# Side-chain changes in a minibinder against a DUF7668 domain

The target is a DUF7668 domain-containing protein from Gammaproteobacteria.

Target sequence: MIIEPRAVKDEESAHPIAGSWRPIFRDVVKAFAEDDFELSQVVPGVAPVDPSIASQNRAYVRNYGELLVELPEDTWATSCAQWMGQHWEVLVDLYIKGEGASDLVLTGHINELNGKPQFTVGLIYVP

Starting binder sequence: PPSAGESAKEMLISALEYILEKYGGEDEEVAEMLEEAIELFEEGDEEAVEEAREIARELMKRLPAFFAYLIKIHLFLYLEDEARRQ

Folding the sequences together gives this model.
Amino acid sequence: MIIEPRAVKDEESAHPIAGSWRPIFRDVVKAFAEDDFELSQVVPGVAPVDPSIASQNRAYVRNYGELLVELPEDTWATSCAQWMGQHWEVLVDLYIKGEGASDLVLTGHINELNGKPQFTVGLIYVP
Amino acid sequence: PPSAGESAKEMLISALEYILEKYGGEDEEVAEMLEEAIELFEEGDEEAVEEAREIARELMKRLPAFFAYLIKIHLFLYLEDEARRQ
């Protein structure tokens, strides 16, 4: 039995992605895997995607040369969030078809709005 | 852990030094990798940073999650800061 982590407002250390946030990231990456980097269909808990960010992410993933897959449970062991004082920066490790883990990381931030998380999609990059 | 008020570069190096202090005795190869990464990030030119990033990616695979997270976030913040300076 796995106890899901809670969101932690700790400016000193990064922590695992909160359990309550994980469906948001799964939905986002599922859309990206279907080439919908704009999230043209509304995804609950996600702010509208900046068109420039969507365009850059699509190009970057295509240049990487592999196909993204839906997030597996394995990503939660290595993905993390850091409280920055007014929001969390998040780093979610992405997976690719046939090879499992990739070097690609989805970035962005989480804000609390009325007690609920809202994700703003950032750039995908390789560390 | 790094403290508020330091530059992104200083915070990354402080994080690596912290890991070396707390974990370096557990694995001599990891300790050497941390020392090399610290030197390269301190050197700071483009080629040194590229090499340091390769070492950091390997460190994130070999370290316990707590330390891997620390590298992951501080490396991201450092690279983001470098990109803004360009």

All structures and outcomes described here are computed rather than measured, and real binding may differ.

## Helix 4 and the target's loops and strands

In the first step, A68R leaves the design a much weaker binder by prediction. Ala68, in the binder's helix 4, makes no steady contact with the target, although its neighbours in the helix do. With arginine there, the complex has no reliable modelled arrangement, so no new contacts can be read. A long, charged side chain may be hard to accommodate so near the interface. The starting design remains the template, the best design so far, on which each step is built.

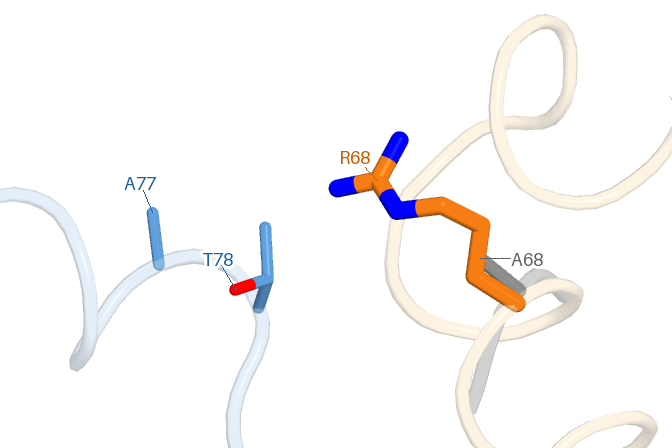
A68R near target Ala77 and Thr78, with the old side chain in gray, the new one in orange and target residues in blue. Here and below, any dashes link polar atoms that lie close in one sampled model; the description keeps to bonds found in a majority of the models.

As for Y69D, the binder is expected to end up binding far worse. The binder's Tyr69, also in helix 4, lies against target Ala14, His15, Pro16, Thr78 and Cys80, and hydrogen-bonds to the backbone of Ala77. The aspartate variant cannot be placed on the target with confidence. A short carboxylate probably cannot replace the broad surface of the ring, and it is costly to shield from water. The change is dropped.

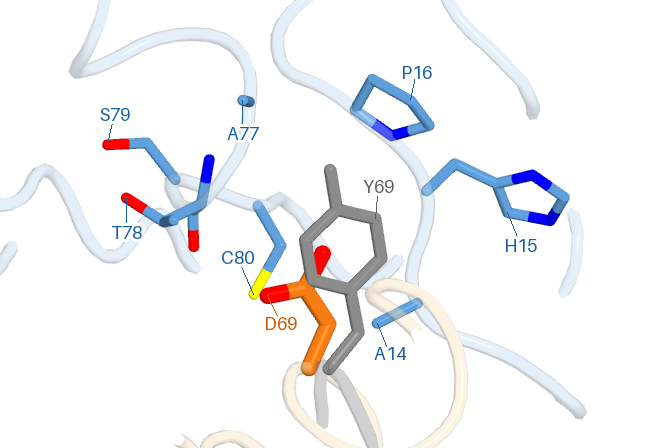
Y69D laid onto the template's pose, with target Ala14 to Pro16 and Ala77 to Cys80.

For K72Y, predicted affinity shows a steep decline from the template. The binder's Lys72 uses both parts of its side chain: the hydrocarbon stem rests on target Cys80 and Leu91, and the amino group forms a salt bridge with Asp93. Tyrosine yields no dependable binding geometry. It cannot supply the positive charge, and its rigid ring may fit poorly where a flexible chain lay, so lysine stays.

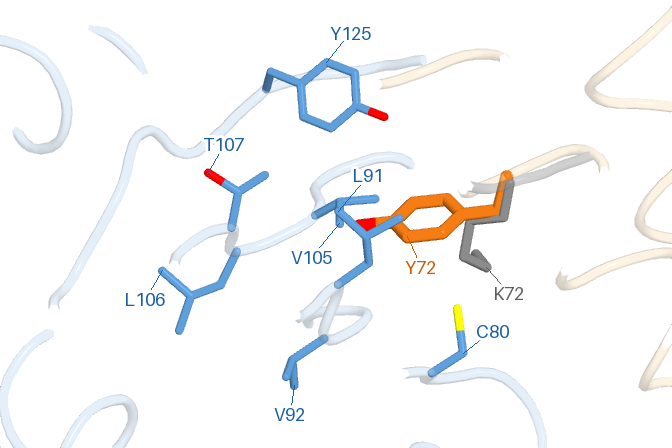
K72Y laid onto the template's pose, with target residues including Cys80, Leu91, Thr107 and Tyr125.

I73L leaves the design a far weaker binder in the model. Ile73 of helix 4 sits against target Ala14 and Gln82, whereas the leucine variant has no well-defined position on the target. The two side chains match in size and are both hydrophobic, but they branch at different carbons. This suggests that the site is sensitive to shape, and isoleucine is retained.

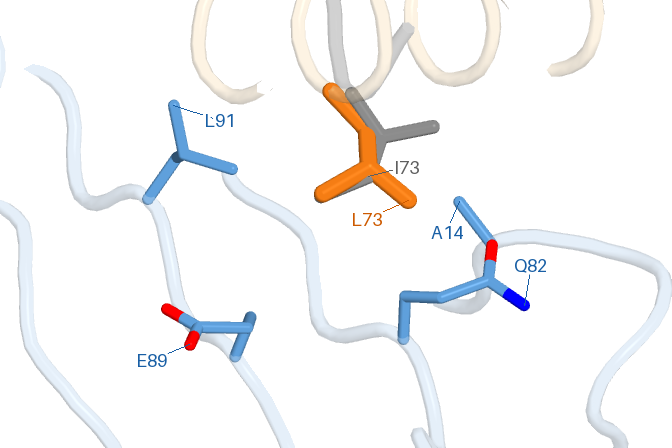
I73L with target Ala14, Gln82, Glu89 and Leu91.

## Helices 3 and 1

With R53G and R57W together, the binder is predicted to end up binding much worse. Both arginines project from the binder's helix 3 toward the end of the target chain, where Arg53 hydrogen-bonds to the backbone of Val126 and Arg57 to that of Pro127. The double variant gives no trustworthy complex. Glycine has no side chain to donate a hydrogen bond and tends to loosen helices, while tryptophan lacks arginine's charge and flexibility. This step cannot apportion the loss between the changes, and neither is kept.

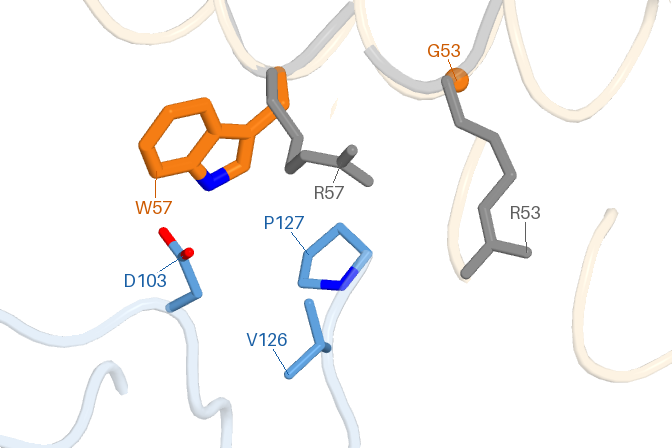
R53G and R57W laid onto the template's pose, with target Asp103, Val126 and Pro127.

For M11N, predicted affinity improves on the template. Position 11 lies in the binder's helix 1, and neither methionine nor the smaller, polar asparagine touches the target steadily. The contacts therefore do not explain the gain, which may arise indirectly through the way the binder's helices sit together. The Asn11 design becomes the template.

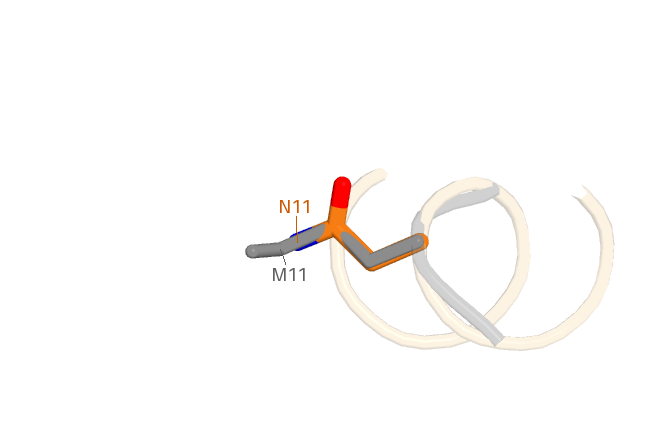
M11N, with no target residue close enough to be drawn.

## Helix 4 from position 66 to position 76

F66S with Y69L leaves the design a much weaker predicted binder. In the template, the binder's Phe66 only grazes target Ser13, while Tyr69 retains its broad contact and its hydrogen bond to the Ala77 backbone. With both rings gone, the model finds no convincing way to dock the binder. Leucine is hydrophobic but may not cover the site as a flat ring does, and serine removes much of the nonpolar bulk at position 66. Either could be responsible, and both are discarded.

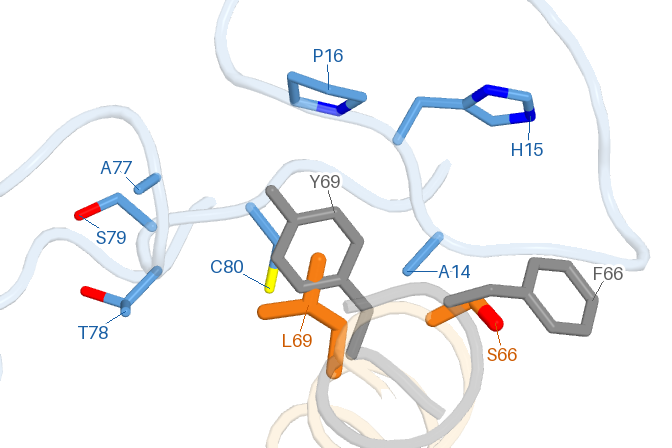
Y69L and F66S, with target Ala14 to Pro16 and Ala77 to Cys80.

As for F76H, the binder ends up binding better, according to the prediction. Phe76 of helix 4 lies against target Glu89, Leu91, Thr107 and Tyr125. Histidine keeps these contacts and adds hydrogen bonds to Glu89 and Tyr125, and the binder's Leu79 also comes to rest on Tyr125. This patch of the target's strands mixes polar and nonpolar groups, so a ring that can both pack and hydrogen-bond plausibly suits it better than a purely hydrocarbon one. His76 joins Asn11 in the template.

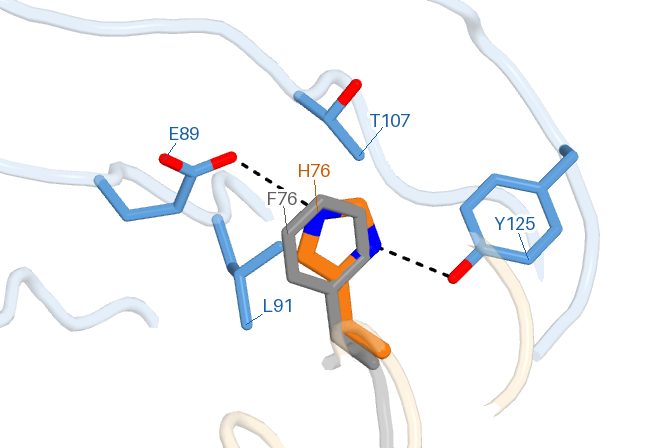
F76H with target Glu89, Leu91, Thr107 and Tyr125.

When A68R is repeated on this template, predicted affinity again falls sharply. This time the contacts can be read. Where alanine had no steady partner, the binder's Arg68 hydrogen-bonds to the backbone of target Ala77, and Lys72 gains a bond to the backbone of Thr78. Farther along the helix, however, Ile73 and His76 stop packing against target Glu89. The arginine may shift helix 4 from its preferred seat at a cost that the new bonds do not repay. Ala68 is kept.

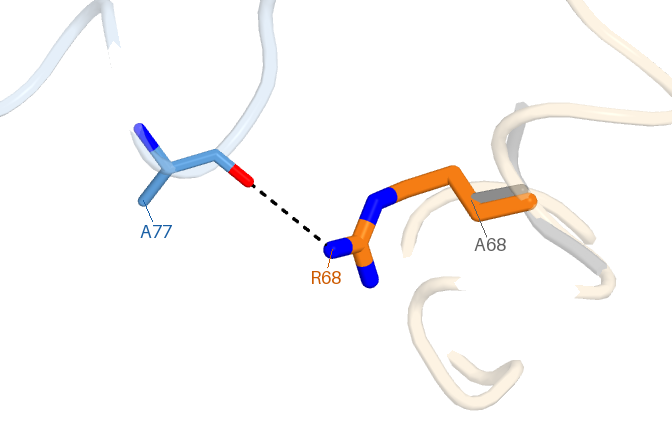
A68R with target Ala77.

Y69D, also repeated, leaves the design a weaker binder in the model, though by less than before. The binder's Asp69 touches only target Cys80, giving up tyrosine's contacts with Ala14, His15, Pro16 and Thr78 and its hydrogen bond to Ala77. Elsewhere, Lys72 bonds to the Thr78 backbone and Leu77 meets target Glu89, while Ile73 and His76 lose their packing on Glu89. The result supports the inference that position 69 needs a large ring to span the target's surface, so tyrosine remains in the template.

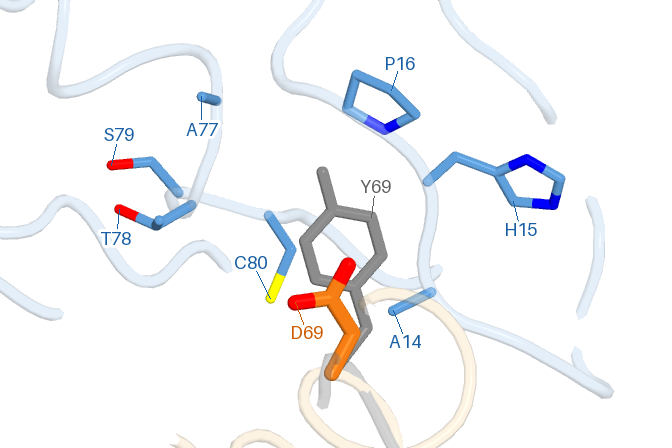
Y69D with target Ala14 to Pro16 and Ala77 to Cys80.

## Helix 3 and the chain ends

With R53W, the binder is expected to end up binding far worse. In the template, the binder's Arg53 both hydrogen-bonds to the backbone of target Val126 and lies against Pro127. The tryptophan variant has no reliable bound position. Aromatic rings often pack well on proline, but this one probably cannot reproduce arginine's reach to the backbone. Because Arg57 is untouched, the step shows that replacing Arg53 alone is enough for a large predicted loss. The change is rejected.

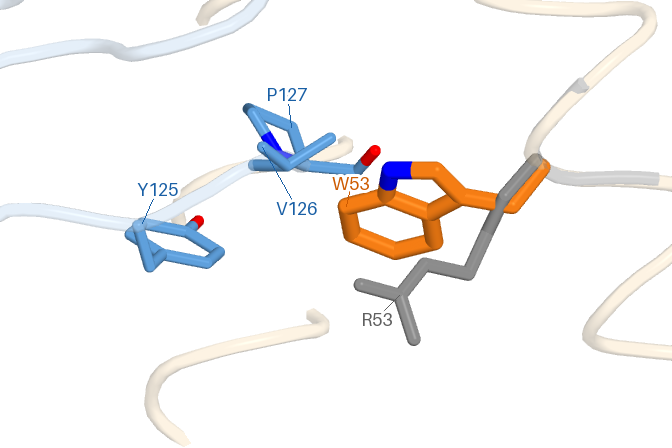
R53W laid onto the template's pose, with target Tyr125, Val126 and Pro127.

For P1Q, predicted affinity shows no real departure from the template. The binder's Pro1, in the loop at its N terminus, has no steady target contact, and glutamine merely brushes target Glu12. A glancing polar contact from a chain end that is probably mobile would be expected to add little. The template keeps proline.

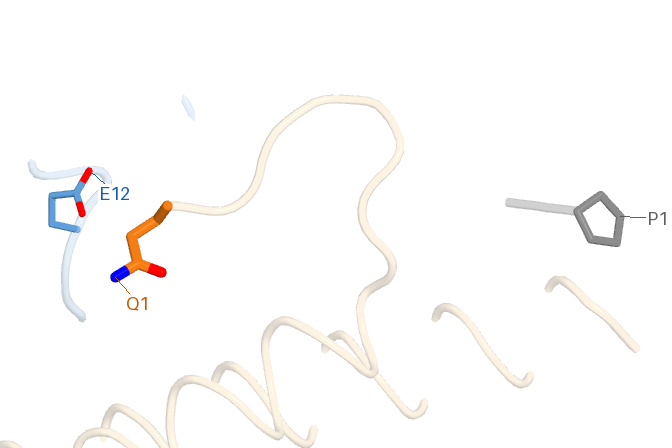
P1Q with target Glu12, shown with the old binder laid onto the new pose.

M60F leaves the design a weaker binder by prediction. Met60 of helix 3 does not steadily touch the target, and phenylalanine only just reaches target Pro127. The larger differences appear in the binder's helix 4. Lys72 gains a hydrogen bond to the Thr78 backbone but leaves Leu91, Ile73 trades Glu89 for Cys80, and His76 loses its hydrogen bond to Glu89. The rigid ring may displace helix 4 in a way that flexible methionine does not, and it is not adopted.

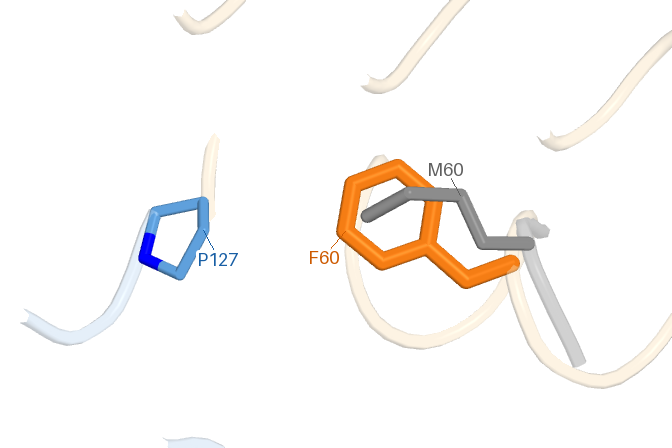
M60F with target Pro127.

As for R53Y, the binder ends up binding much worse in the model. Arginine's hold on target Val126 and Pro127 gives way to a complex too uncertain to interpret. Tyrosine can donate a hydrogen bond, yet it fares as poorly as tryptophan. The site therefore seems to call for more than a donor, probably the positive charge and flexible length of arginine, which stays in place.

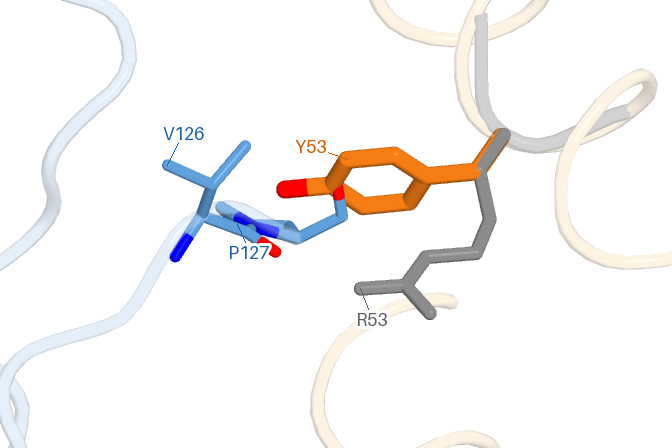
R53Y laid onto the template's pose, with target Val126 and Pro127.

## Opposite edges of the contact surface

For Y69F together with L70A, predicted affinity improves on the template. The binder's Phe69 loses the hydrogen bond to the backbone of target Ala77, but keeps tyrosine's packing on Ala14, His15, Pro16, Thr78 and Cys80 and extends it to Ser79. Leu70 only skimmed target Glu12, and Ala70 has no steady contact. Elsewhere in helix 4, Ile73 gains contact with Ala14 and Leu77 with Glu89.

The hydroxyl at position 69 thus appears dispensable in this setting. Taken with the aspartate and leucine variants, this points to the ring as the important feature. Trimming position 70 may also let the helix settle more closely, and neither change can be credited alone. Both enter the template.

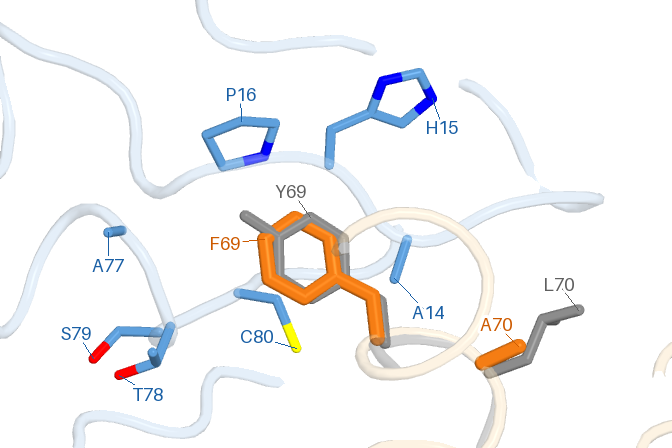
Y69F and L70A with target Ala14 to Pro16 and Ala77 to Cys80.

R53T with L79E leaves the design a far weaker predicted binder. In the template, the binder's Arg53 and Leu79 both touch target Pro127, with Arg53 also bonding to the Val126 backbone and Leu79 resting on Tyr125. No credible bound arrangement emerges for the variant. Threonine is probably too short to stand in for arginine, and glutamate brings a charge to a largely nonpolar contact. Since other replacements of Arg53 are damaging by themselves, the effect of L79E remains unknown. Neither change is carried forward.

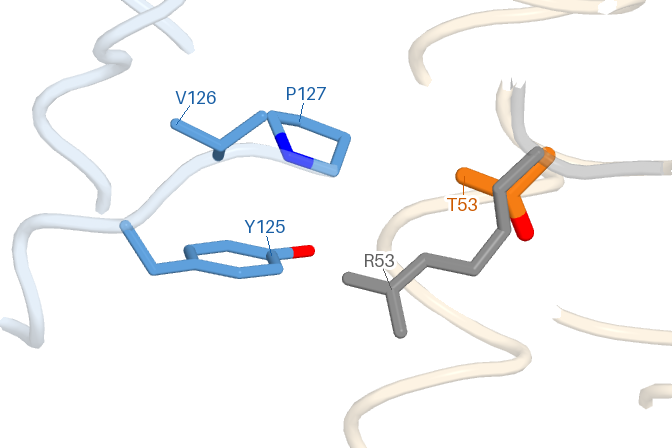
R53T laid onto the template's pose, with target Tyr125, Val126 and Pro127.

## The assembled interface

The best design overall carries M11N, Y69F, L70A and F76H. It is predicted to bind far better than the starting design, and its interface is modelled with confidence.

Final binder sequence: PPSAGESAKENLISALEYILEKYGGEDEEVAEMLEEAIELFEEGDEEAVEEAREIARELMKRLPAFFAFAIKIHLHLYLEDEARRQ

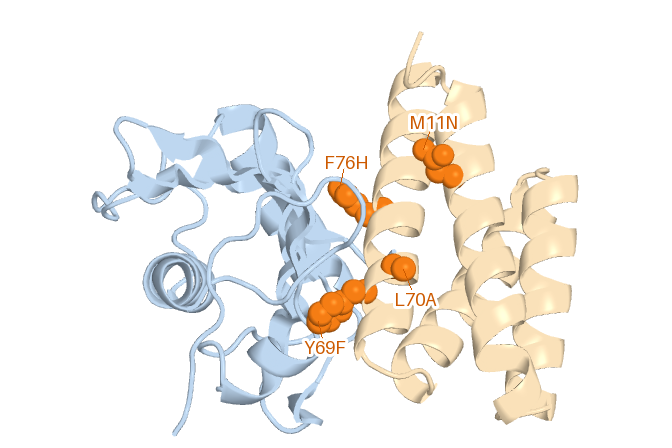
The final complex, with the target in pale blue, the binder in pale orange and the side chains that differ from the start as orange spheres.

The predictions favor a binder that lays helix 4 across the target with an aromatic ring at position 69, covering target Ala14 to Pro16 and Thr78 to Cys80. They favor lysine at 72 to pair with target Asp93, and isoleucine at 73 to fit among Ala14, Cys80, Gln82 and Leu91. At 76 they prefer histidine, which packs on the strands while hydrogen-bonding to Glu89 and Tyr125. The binder's Leu75, Leu77 and Leu79 add nonpolar contact around Pro127, Met84 and Tyr125, though none is varied alone.

From helix 3, the modelled interface uses arginines at 53 and 57 to reach the backbone of target Val126 and Pro127, with the firmer evidence for Arg53. Asparagine at 11 is favored for reasons the contacts do not reveal, and alanine at 70 only in company with Phe69. The binder's Glu80 lies close to the like-charged target Glu89, a possible liability that is untested.

The predictions disfavor aspartate at 69, tyrosine at 72, leucine at 73 and aromatic replacements for Arg53. They also argue against arginine at 68 and phenylalanine at 60, which gain peripheral contacts while helix 4 loses part of its hold on target Glu89.